The target is a tetratricopeptide repeat protein from Pseudomonadota, or possibly one domain of it. The site lies across several helices and an adjoining loop, mixing aromatic and aliphatic side chains with polar and charged ones.

Target sequence: MPILLEQAEHIQPDAMSWFQLGAAYGDLGQSEQAIKSYEKALNLDPEYDLAMFNLGGVYWNRGSIVEALDIWRRAIERFPDHELTAKLQRDFPQFFPRDID

The binder is an antibody Fv, with heavy (HC) and light (LC) chains each numbered sequentially.

Starting design: VH: DVQLQESGPSLVKPSQTLSLTCSVTGDSITSFYWSWIRKFPGNRLEYMGYVFWFGDTLYNPSLKSRISITRDTSKNQYYLDLNSVTTEDTATYYCANGALEYWGQGTLVTVSA VL: DIVLTQSPATLSVTPGNSVSLSCRASQSISNLLHWYQQKSHESPRLLIKFATELVSGIPSRFSGSGSGTDFTLSINSVETEDFGMYFCQQSFGPLGTFGGGTKLEIK

Predicted structure:
């Protein structure tokens, strides 16, 4: 982890490197650093679907439920063909309604 | 096809921790969310909680000081720990997927001195 | 807490007759209600999802109706293998709850 952190902070790494750092911070329970890393991944690649879904999970783990739902709703809208989109809308339609209806 | 199987002890003494394992085949436990349910004598069903694909959980408020659901994604297993059990925790315990479409066979756990 | 009230608690029926089982929710739950059958020594079996959707492999004599707060499971021409417990379950709240069950028994 220290090597990945130094590479992320002192080189201009790609979105995948920031995503991997976010996942590593998430595994360590360091929610704020995980959020910042996932946000940097999304700044470099706004179409990074797993970064957006996992960012919602980090907010959820921190107790920021309203923010988690907001992020997942936006992920669902941006990634309509993603497997998680279909599953969330099917099983939790009260949180993630389909706009077409 | 998704299959789930509970395993663990059938007898637990009061004040101890009840620990069960659910082994899943036919799907990954990281694909969505996965549940523990129990059925008391007298046919009352209780949704105990679940674990999400990102590893966090949601617990029944009546149990949240005593319940822990964890997982080992490398074994495709998830676990139930229920602390400080009493005879009122005697029940048949089921694991199931989150939508409760696929259920394990159930395991009777008796809490007795 | 969303409470599901099932009635009757016990329903006695002669095979060949039709029955209806009731589940009433303490608040509107849209169509997010599901029906299960549980026979002795078996795991619950999903029959109907989303109030009306018959699960693949379930006999067509089972049907569901209702929305909001009042839901019904109907069994046309009950067969001997249909006797057992029936539960409704809601998925509207973040933690699902179950009704108290209806026991379907031979008259």
């Amino acid at each position: 982890m220290p090597i990945l952190l130094e590479q992320a902070e002192h080189i201009q790494p790609d979105a995948m490197s920031w995503f991997q750092l976010g996942a590593a911070y998430g595994d360590l329970g360091q929610s704020e650093q995980a959020i910042k890393s996932y946000e940097k991944a999304l700044n470099l690649d706004p179409e990074y679907d797993l970064a957006m879904f996992n960012l919602g999970g980090v907010y959820w783990n921190r107790g920021s439920i309203v923010e988690a739902l907001d992020i997942w709703r936006r992920a669902i809208e941006r990634f309509p063909d993603h497997e998680l989109t279909a599953k969330l809308q099917r099983d939790f339609p009260q949180f993630f309604p389909r706009d077409i209806d | 096809d998704v299959q789930l199987q509970e395993s663990g002890p059938s007898l637990v003494k009061p004040s101890q921790t009840l620990s069960l394992t659910c082994s899943v085949t036919g799907d990954s436990i990281t694909s969505f969310y996965w549940s523990w349910i129990r059925k008391f004598p007298g046919n009352r069903l209780e949704y105990m909680g679940y674990v999400f694909w990102f590893g966090d959980t949601l617990y029944n408020p009546s149990l949240k000081s005593r319940i822990s659901i964890t997982r080992d994604t490398s074994k495709n297993q998830y676990y139930l720990d229920l602390n400080s059990v009493t005879t009122e925790d005697t029940a048949t315990y089921y694991c199931a997927n989150g939508a409760l479409e696929y259920w394990g066979q159930g395991t009777l756990v008796t809490v007795s001195a | 807490d969303i409470v599901l009230t099932q009635s009757p608690a016990t329903l006695s029926v002669t095979p060949g007759n039709s029955v209806s089982l009731s589940c009433r929710a303490s608040q509107s739950i849209s169509n997010l209600l599901h029906w299960y059958q549980q026979k002795s020594h078996e795991s619950p079996r999903l029959l109907i999802k989303f109030a009306t959707e018959l699960v693949s492999g379930i006999p067509s004599r089972f049907s569901g109706s209702g929305s909001g707060t009042d839901f019904t499971l109907s069994i046309n021409s009950v067969e001997t293998e249909d006797f057992g417990m029936y539960f409704c379950q809601q998925s509207f709240g973040p933690l699902g709850t179950f009704g108290g069950g209806t026991k379907l028994e031979i008259k």

All structures and binding effects here are computed, and only experiments could confirm them.

At the start, HC CDR-H1 meets the target between Leu84 and Phe92, CDR-H2 reaches its Gly57, Trp60, Asn61, Trp72 and Leu84, and LC Leu32 rests on its Gln94. Each mutant is built from and compared with the incumbent, the best design so far.

Mutant 1, HC Tyr33Trp, ranks far worse. This CDR-H1 tyrosine lies against target Phe92. With the larger indole the complex cannot be modelled reliably, so there are no new contacts to interpret.

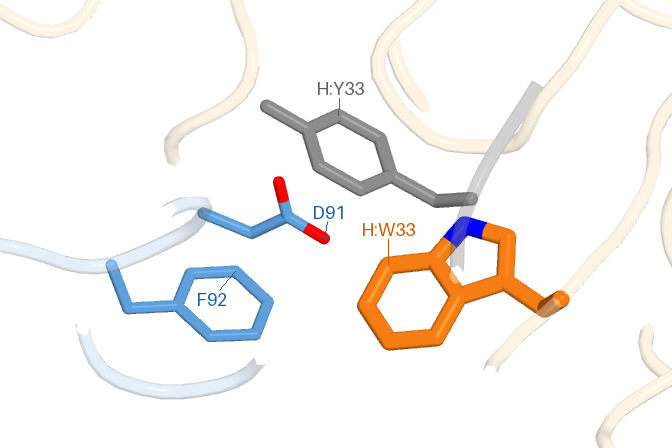
HC Tyr33Trp near target Asp91 and Phe92, with the old side chain gray, the new one orange and target residues blue. Throughout, dashed lines are the polar contacts of just the one model drawn; the text counts only contacts that most of the models share.

Mutant 2, HC Phe32Tyr/Phe54Tyr, is predicted to bind far worse. Phe32 nestles among target Leu84, Lys87, Leu88, Asp91 and Phe92, while Phe54 in CDR-H2 covers target Gly57. No dependable pose emerges. Burying a hydroxyl without a partner is costly, which could apply at either position.

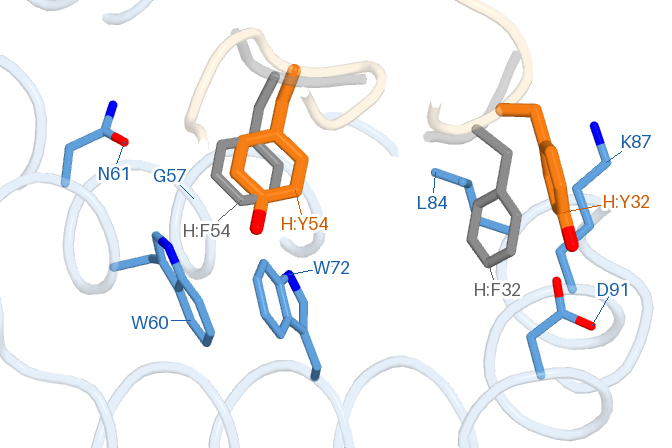
HC Phe32Tyr/Phe54Tyr overlaid on the earlier pose, with target Gly57, Trp60, Asn61, Trp72, Leu84, Lys87 and Asp91.

With HC Asp56His, mutant 3 ranks far worse. The CDR-H2 aspartate sits against target Asn61. Histidine adds bulk and removes the negative charge, but with its placement uncertain, we cannot tell which matters.

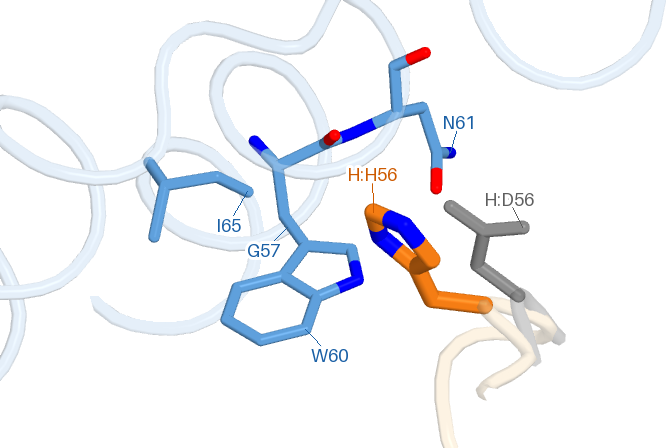
HC Asp56His overlaid on the earlier pose, with target Gly57, Trp60, Asn61 and Ile65.

Mutant 4 pairs HC Asp56Ser with LC Phe50Leu and ranks far worse. One replacement shortens the neighbor of target Asn61; the other removes a CDR-L2 ring that only grazes target Arg90. The pose is unresolved, and their effects cannot be separated.

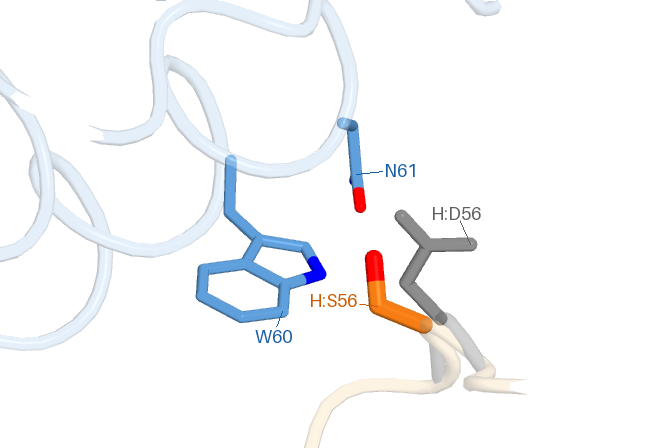
HC Asp56Ser overlaid on the earlier pose, with target Trp60 and Asn61.

For mutant 5, HC Phe32Ile/Trp53Tyr, predicted binding is far worse. Phe32 loses its ring, and Trp53, which leans on target Trp72 and Leu84, becomes smaller. Reduced hydrophobic coverage is a plausible cause, though no trustworthy complex is available to check.

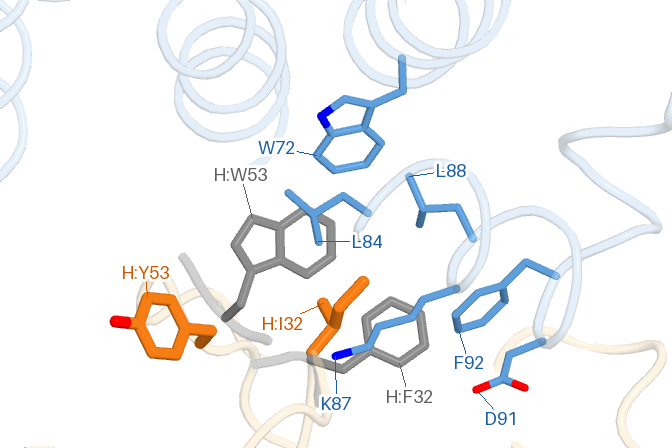
HC Phe32Ile/Trp53Tyr overlaid on the earlier pose, with target Trp72, Leu84, Lys87, Leu88, Asp91 and Phe92.

HC Tyr50Val/Ala99Tyr, mutant 6, also ranks far worse. Tyr50 in CDR-H2 has no consistent target partner, and Ala99 in CDR-H3 just brushes target Asp91. The mutant finds no convincing pose; perhaps tyrosine crowds the interface or valine supports its loop poorly.

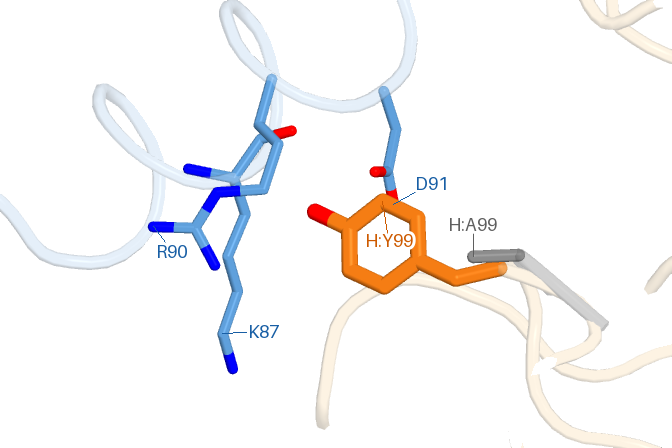
HC Ala99Tyr overlaid on the earlier pose, with target Lys87, Arg90 and Asp91.

Mutant 7 combines HC Ser31Leu with LC Leu32Ile and is predicted to bind far worse. The CDR-H1 serine has a backbone hydrogen bond with target Lys87, and the CDR-L1 leucine contacts target Gln94. Added bulk or altered branching could disturb these, but the model is too uncertain to say.

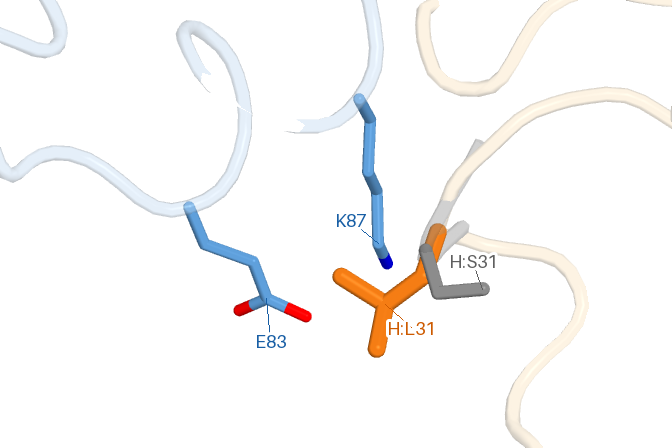
HC Ser31Leu overlaid on the earlier pose, with target Glu83 and Lys87.

On its own, HC Phe54Tyr ranks far worse as mutant 8. The ring's contact with target Gly57 gives way to an undefined pose. Glycine lets a ring lie close to a helix, and that snug spot may leave no room for a hydroxyl. This replacement could by itself account for mutant 2.

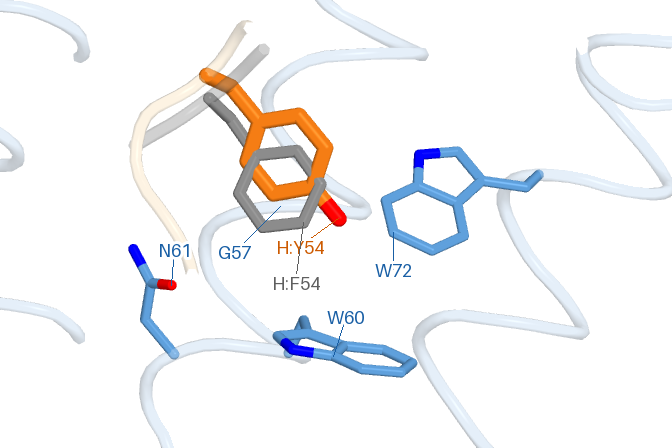
HC Phe54Tyr overlaid on the earlier pose, with target Gly57, Trp60, Asn61 and Trp72.

Mutant 9 joins HC Tyr33Trp to LC Gly93Ser and ranks better. Trp33 keeps the aromatic contact with target Phe92, while LC position 93, in CDR-L3, has no persistent target contact before or after. Elsewhere, LC Ser30 gains a hydrogen bond to target Gln94, and HC Asp56 settles against target Gly26, near the like-charged target Asp27.

Since Tyr33Trp alone fares badly, the serine matters in this combination. It may restrain its loop, but the contacts do not show how it helps. Both replacements enter the new incumbent.

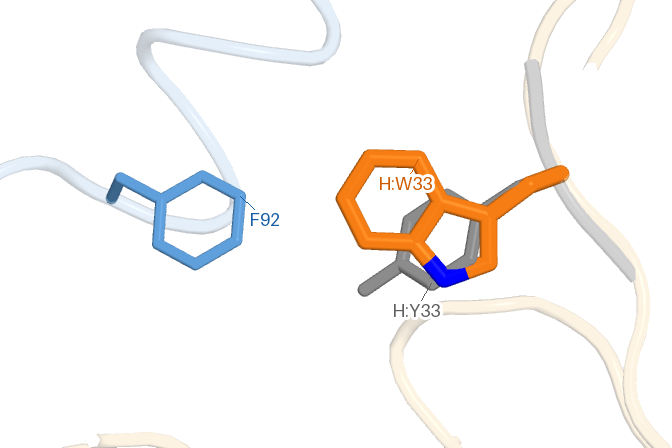
HC Tyr33Trp beside target Phe92, with the old binder overlaid on the new pose.

Mutant 10, HC Tyr50Arg/Gly55Leu, is predicted to bind far worse. In the incumbent, Tyr50 now hydrogen-bonds to target Trp60 and Asn61, and Gly55 in CDR-H2 skims target Asp27. The mutant cannot be placed with confidence. Arginine may fail to reproduce those bonds, or leucine may strain a turn suited to glycine.

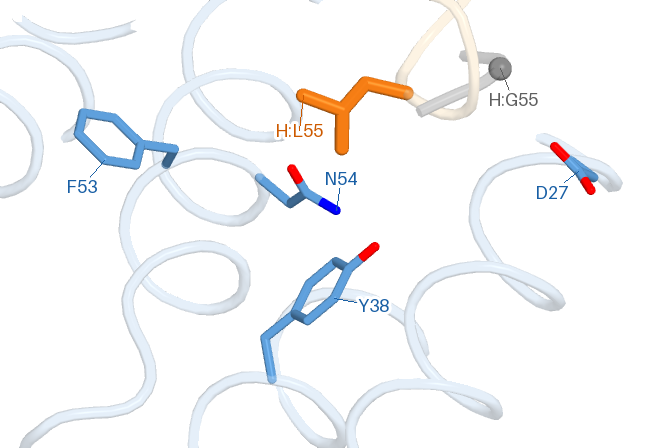
HC Gly55Leu overlaid on the earlier pose, with target Asp27, Tyr38, Phe53 and Asn54.

HC Ser31Trp/Asp56Gly makes mutant 11 rank far worse. Ser31 hydrogen-bonds to target Lys87, and Asp56 contacts target Gly26. Removing the charge near target Asp27 might seem helpful, yet no reliable pose results. Bulk at position 31 and loss of the aspartate are both possible causes.

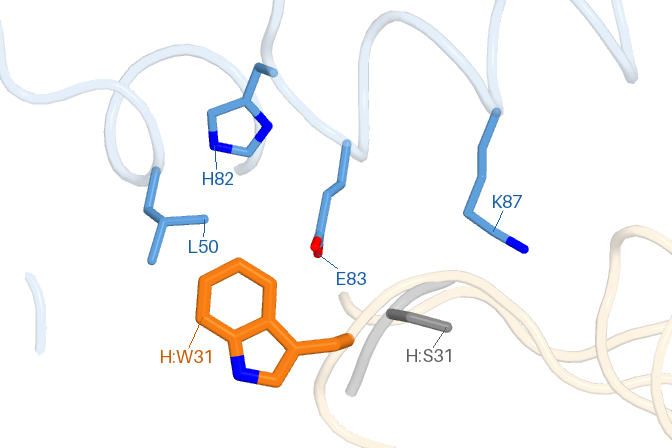
HC Ser31Trp with target Leu50, His82, Glu83 and Lys87.

Mutant 12, LC Ser30Thr/Leu32Ser, ranks far better. Position 30 gives up its hydrogen bond to target Gln94, and Ser32 forms one instead, leaving leucine's contact with target Phe95. LC Phe92 now meets that Phe95, LC Phe50 meets target Gln94, and HC Tyr50 adds packing against target Asn61. A small polar residue may let the target loop sit closer, although neither replacement is tested alone. This mutant becomes the incumbent.

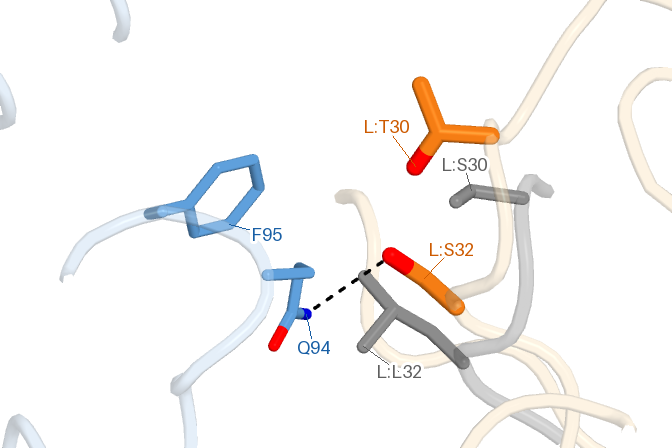
LC Ser30Thr/Leu32Ser with target Gln94 and Phe95.

LC Phe50Leu, mutant 13, is predicted to bind better. Leucine retains the ring's contacts with target Pro93 and Gln94. HC Trp33 gains a hydrogen bond to target Asp91, and LC Ser91 gains a backbone hydrogen bond with target Gln94, while LC Ser32 loses its bond there. The smaller side chain seems to let these polar partners align. The replacement, also present in mutant 4, helps in this background and joins the incumbent.

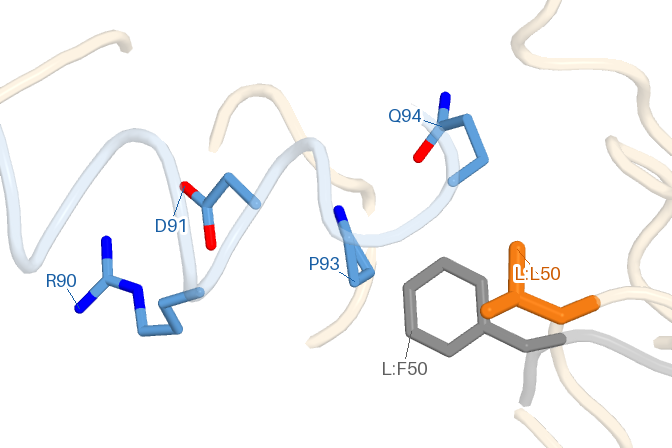
LC Phe50Leu with target Arg90, Asp91, Pro93 and Gln94.

Combining HC Tyr50Asn with LC Leu50Phe, mutant 14 ranks far worse. The short asparagine hardly reaches target Asn61 and loses tyrosine's hydrogen bonds to it and to target Trp60. The restored phenylalanine adds contact with target Asp91, but HC Trp33 loses its bond to that residue, and HC Phe52 leaves target Trp60. The reversal undoes the previous gain, and the lost tyrosine bonds probably add to the cost.

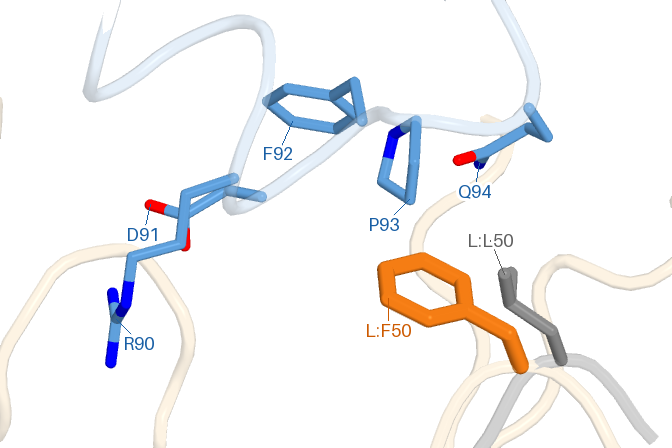
LC Leu50Phe with target Arg90, Asp91, Phe92, Pro93 and Gln94.

Mutant 15, HC Phe32Ile/Ala99Gly, is predicted to bind far worse. Isoleucine keeps only target Asp91 from the pocket that phenylalanine fills. Gly99 draws back from that aspartate, and HC Trp33 no longer hydrogen-bonds to it.

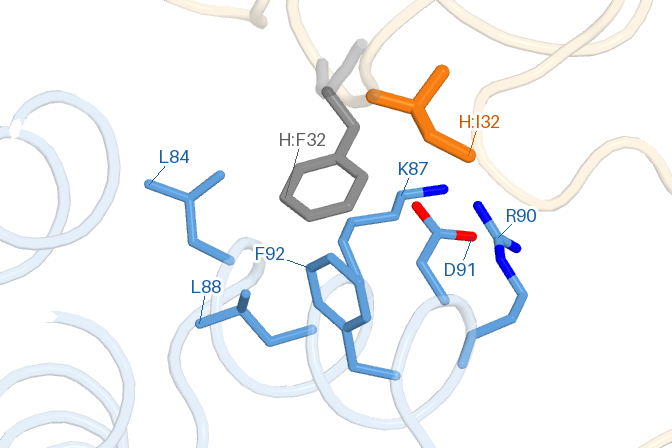
HC Phe32Ile with target Leu84, Lys87, Leu88, Arg90, Asp91 and Phe92.

HC Ala99Gly alone, mutant 16, ranks about the same. Glycine trades alanine's packing on target Asp91 for a backbone hydrogen bond. HC Trp33 loses its bond to that aspartate, while LC Ser32 regains one to target Gln94. These exchanges apparently balance, pointing to Phe32Ile as the main liability in mutant 15. The incumbent keeps its alanine.

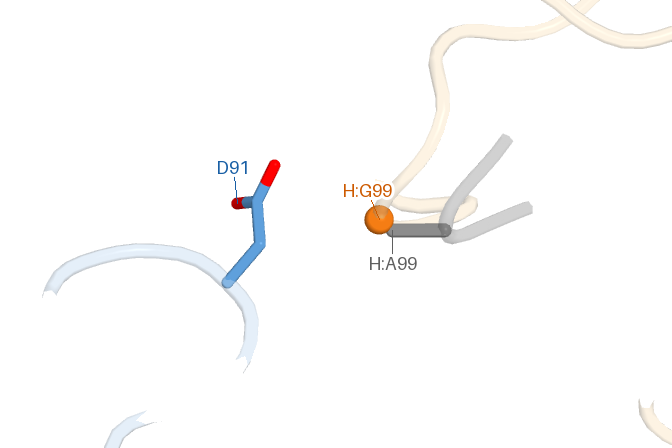
HC Ala99Gly beside target Asp91.

Mutant 17 carries HC Phe32Ile with LC Ser32Leu and ranks far worse. Isoleucine retains only target Lys87, and the leucine contacts target Phe95 where serine meets Gln94. HC Ser31 and Trp33 lose their hydrogen bonds to the target. A new salt bridge between HC Asp27 and target Arg90 does not compensate, and the underfilled pocket is again a likely contributor.

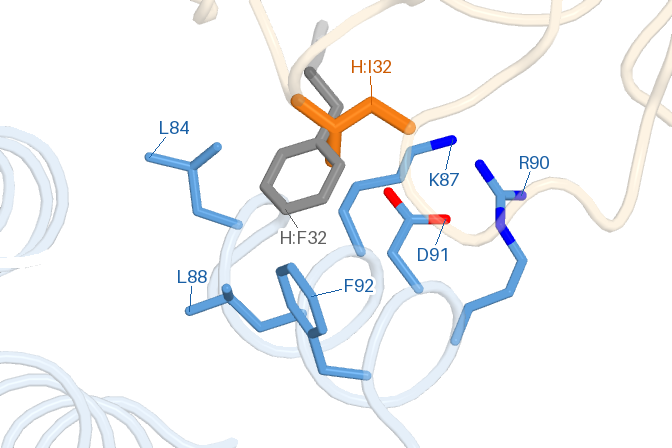
HC Phe32Ile with target Leu84, Lys87, Leu88, Arg90, Asp91 and Phe92.

The best design overall is mutant 13, carrying HC Tyr33Trp and LC Ser30Thr/Leu32Ser/Phe50Leu/Gly93Ser. It is predicted to bind far better than the start, with a confidently modelled interface.

Final design: VH: DVQLQESGPSLVKPSQTLSLTCSVTGDSITSFWWSWIRKFPGNRLEYMGYVFWFGDTLYNPSLKSRISITRDTSKNQYYLDLNSVTTEDTATYYCANGALEYWGQGTLVTVSA VL: DIVLTQSPATLSVTPGNSVSLSCRASQSITNSLHWYQQKSHESPRLLIKLATELVSGIPSRFSGSGSGTDFTLSINSVETEDFGMYFCQQSFSPLGTFGGGTKLEIK

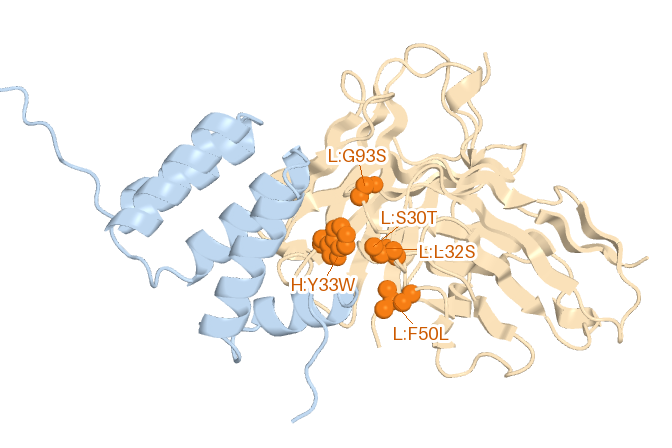
The whole final complex, with the target pale blue, the binder pale orange and side chains that differ from the start as orange spheres.

For this target, the predictions favor an aromatic heavy-chain core. HC Phe32 fills the pocket around target Leu84, Leu88 and Phe92. HC Trp33, accompanied by LC Ser93, covers target Phe92 and hydrogen-bonds to target Asp91. HC Phe52, Trp53 and Phe54 spread over the helix bearing target Gly57, with HC Tyr50 bonding to target Trp60 and Asn61. Target Lys87 takes a hydrogen bond from HC Ser31 and a salt bridge from HC Asp27.

Against the target loop at Pro93 and Gln94, the models prefer smaller residues: leucine at LC 50, serine at LC 32 paired with threonine at LC 30, and LC Ser91 for hydrogen bonding. They disfavor isoleucine at HC 32, tyrosine at HC 54 and histidine at HC 56. Bulk at HC 31 and replacement of HC Tyr50 also warrant caution, though both are tested only in combinations.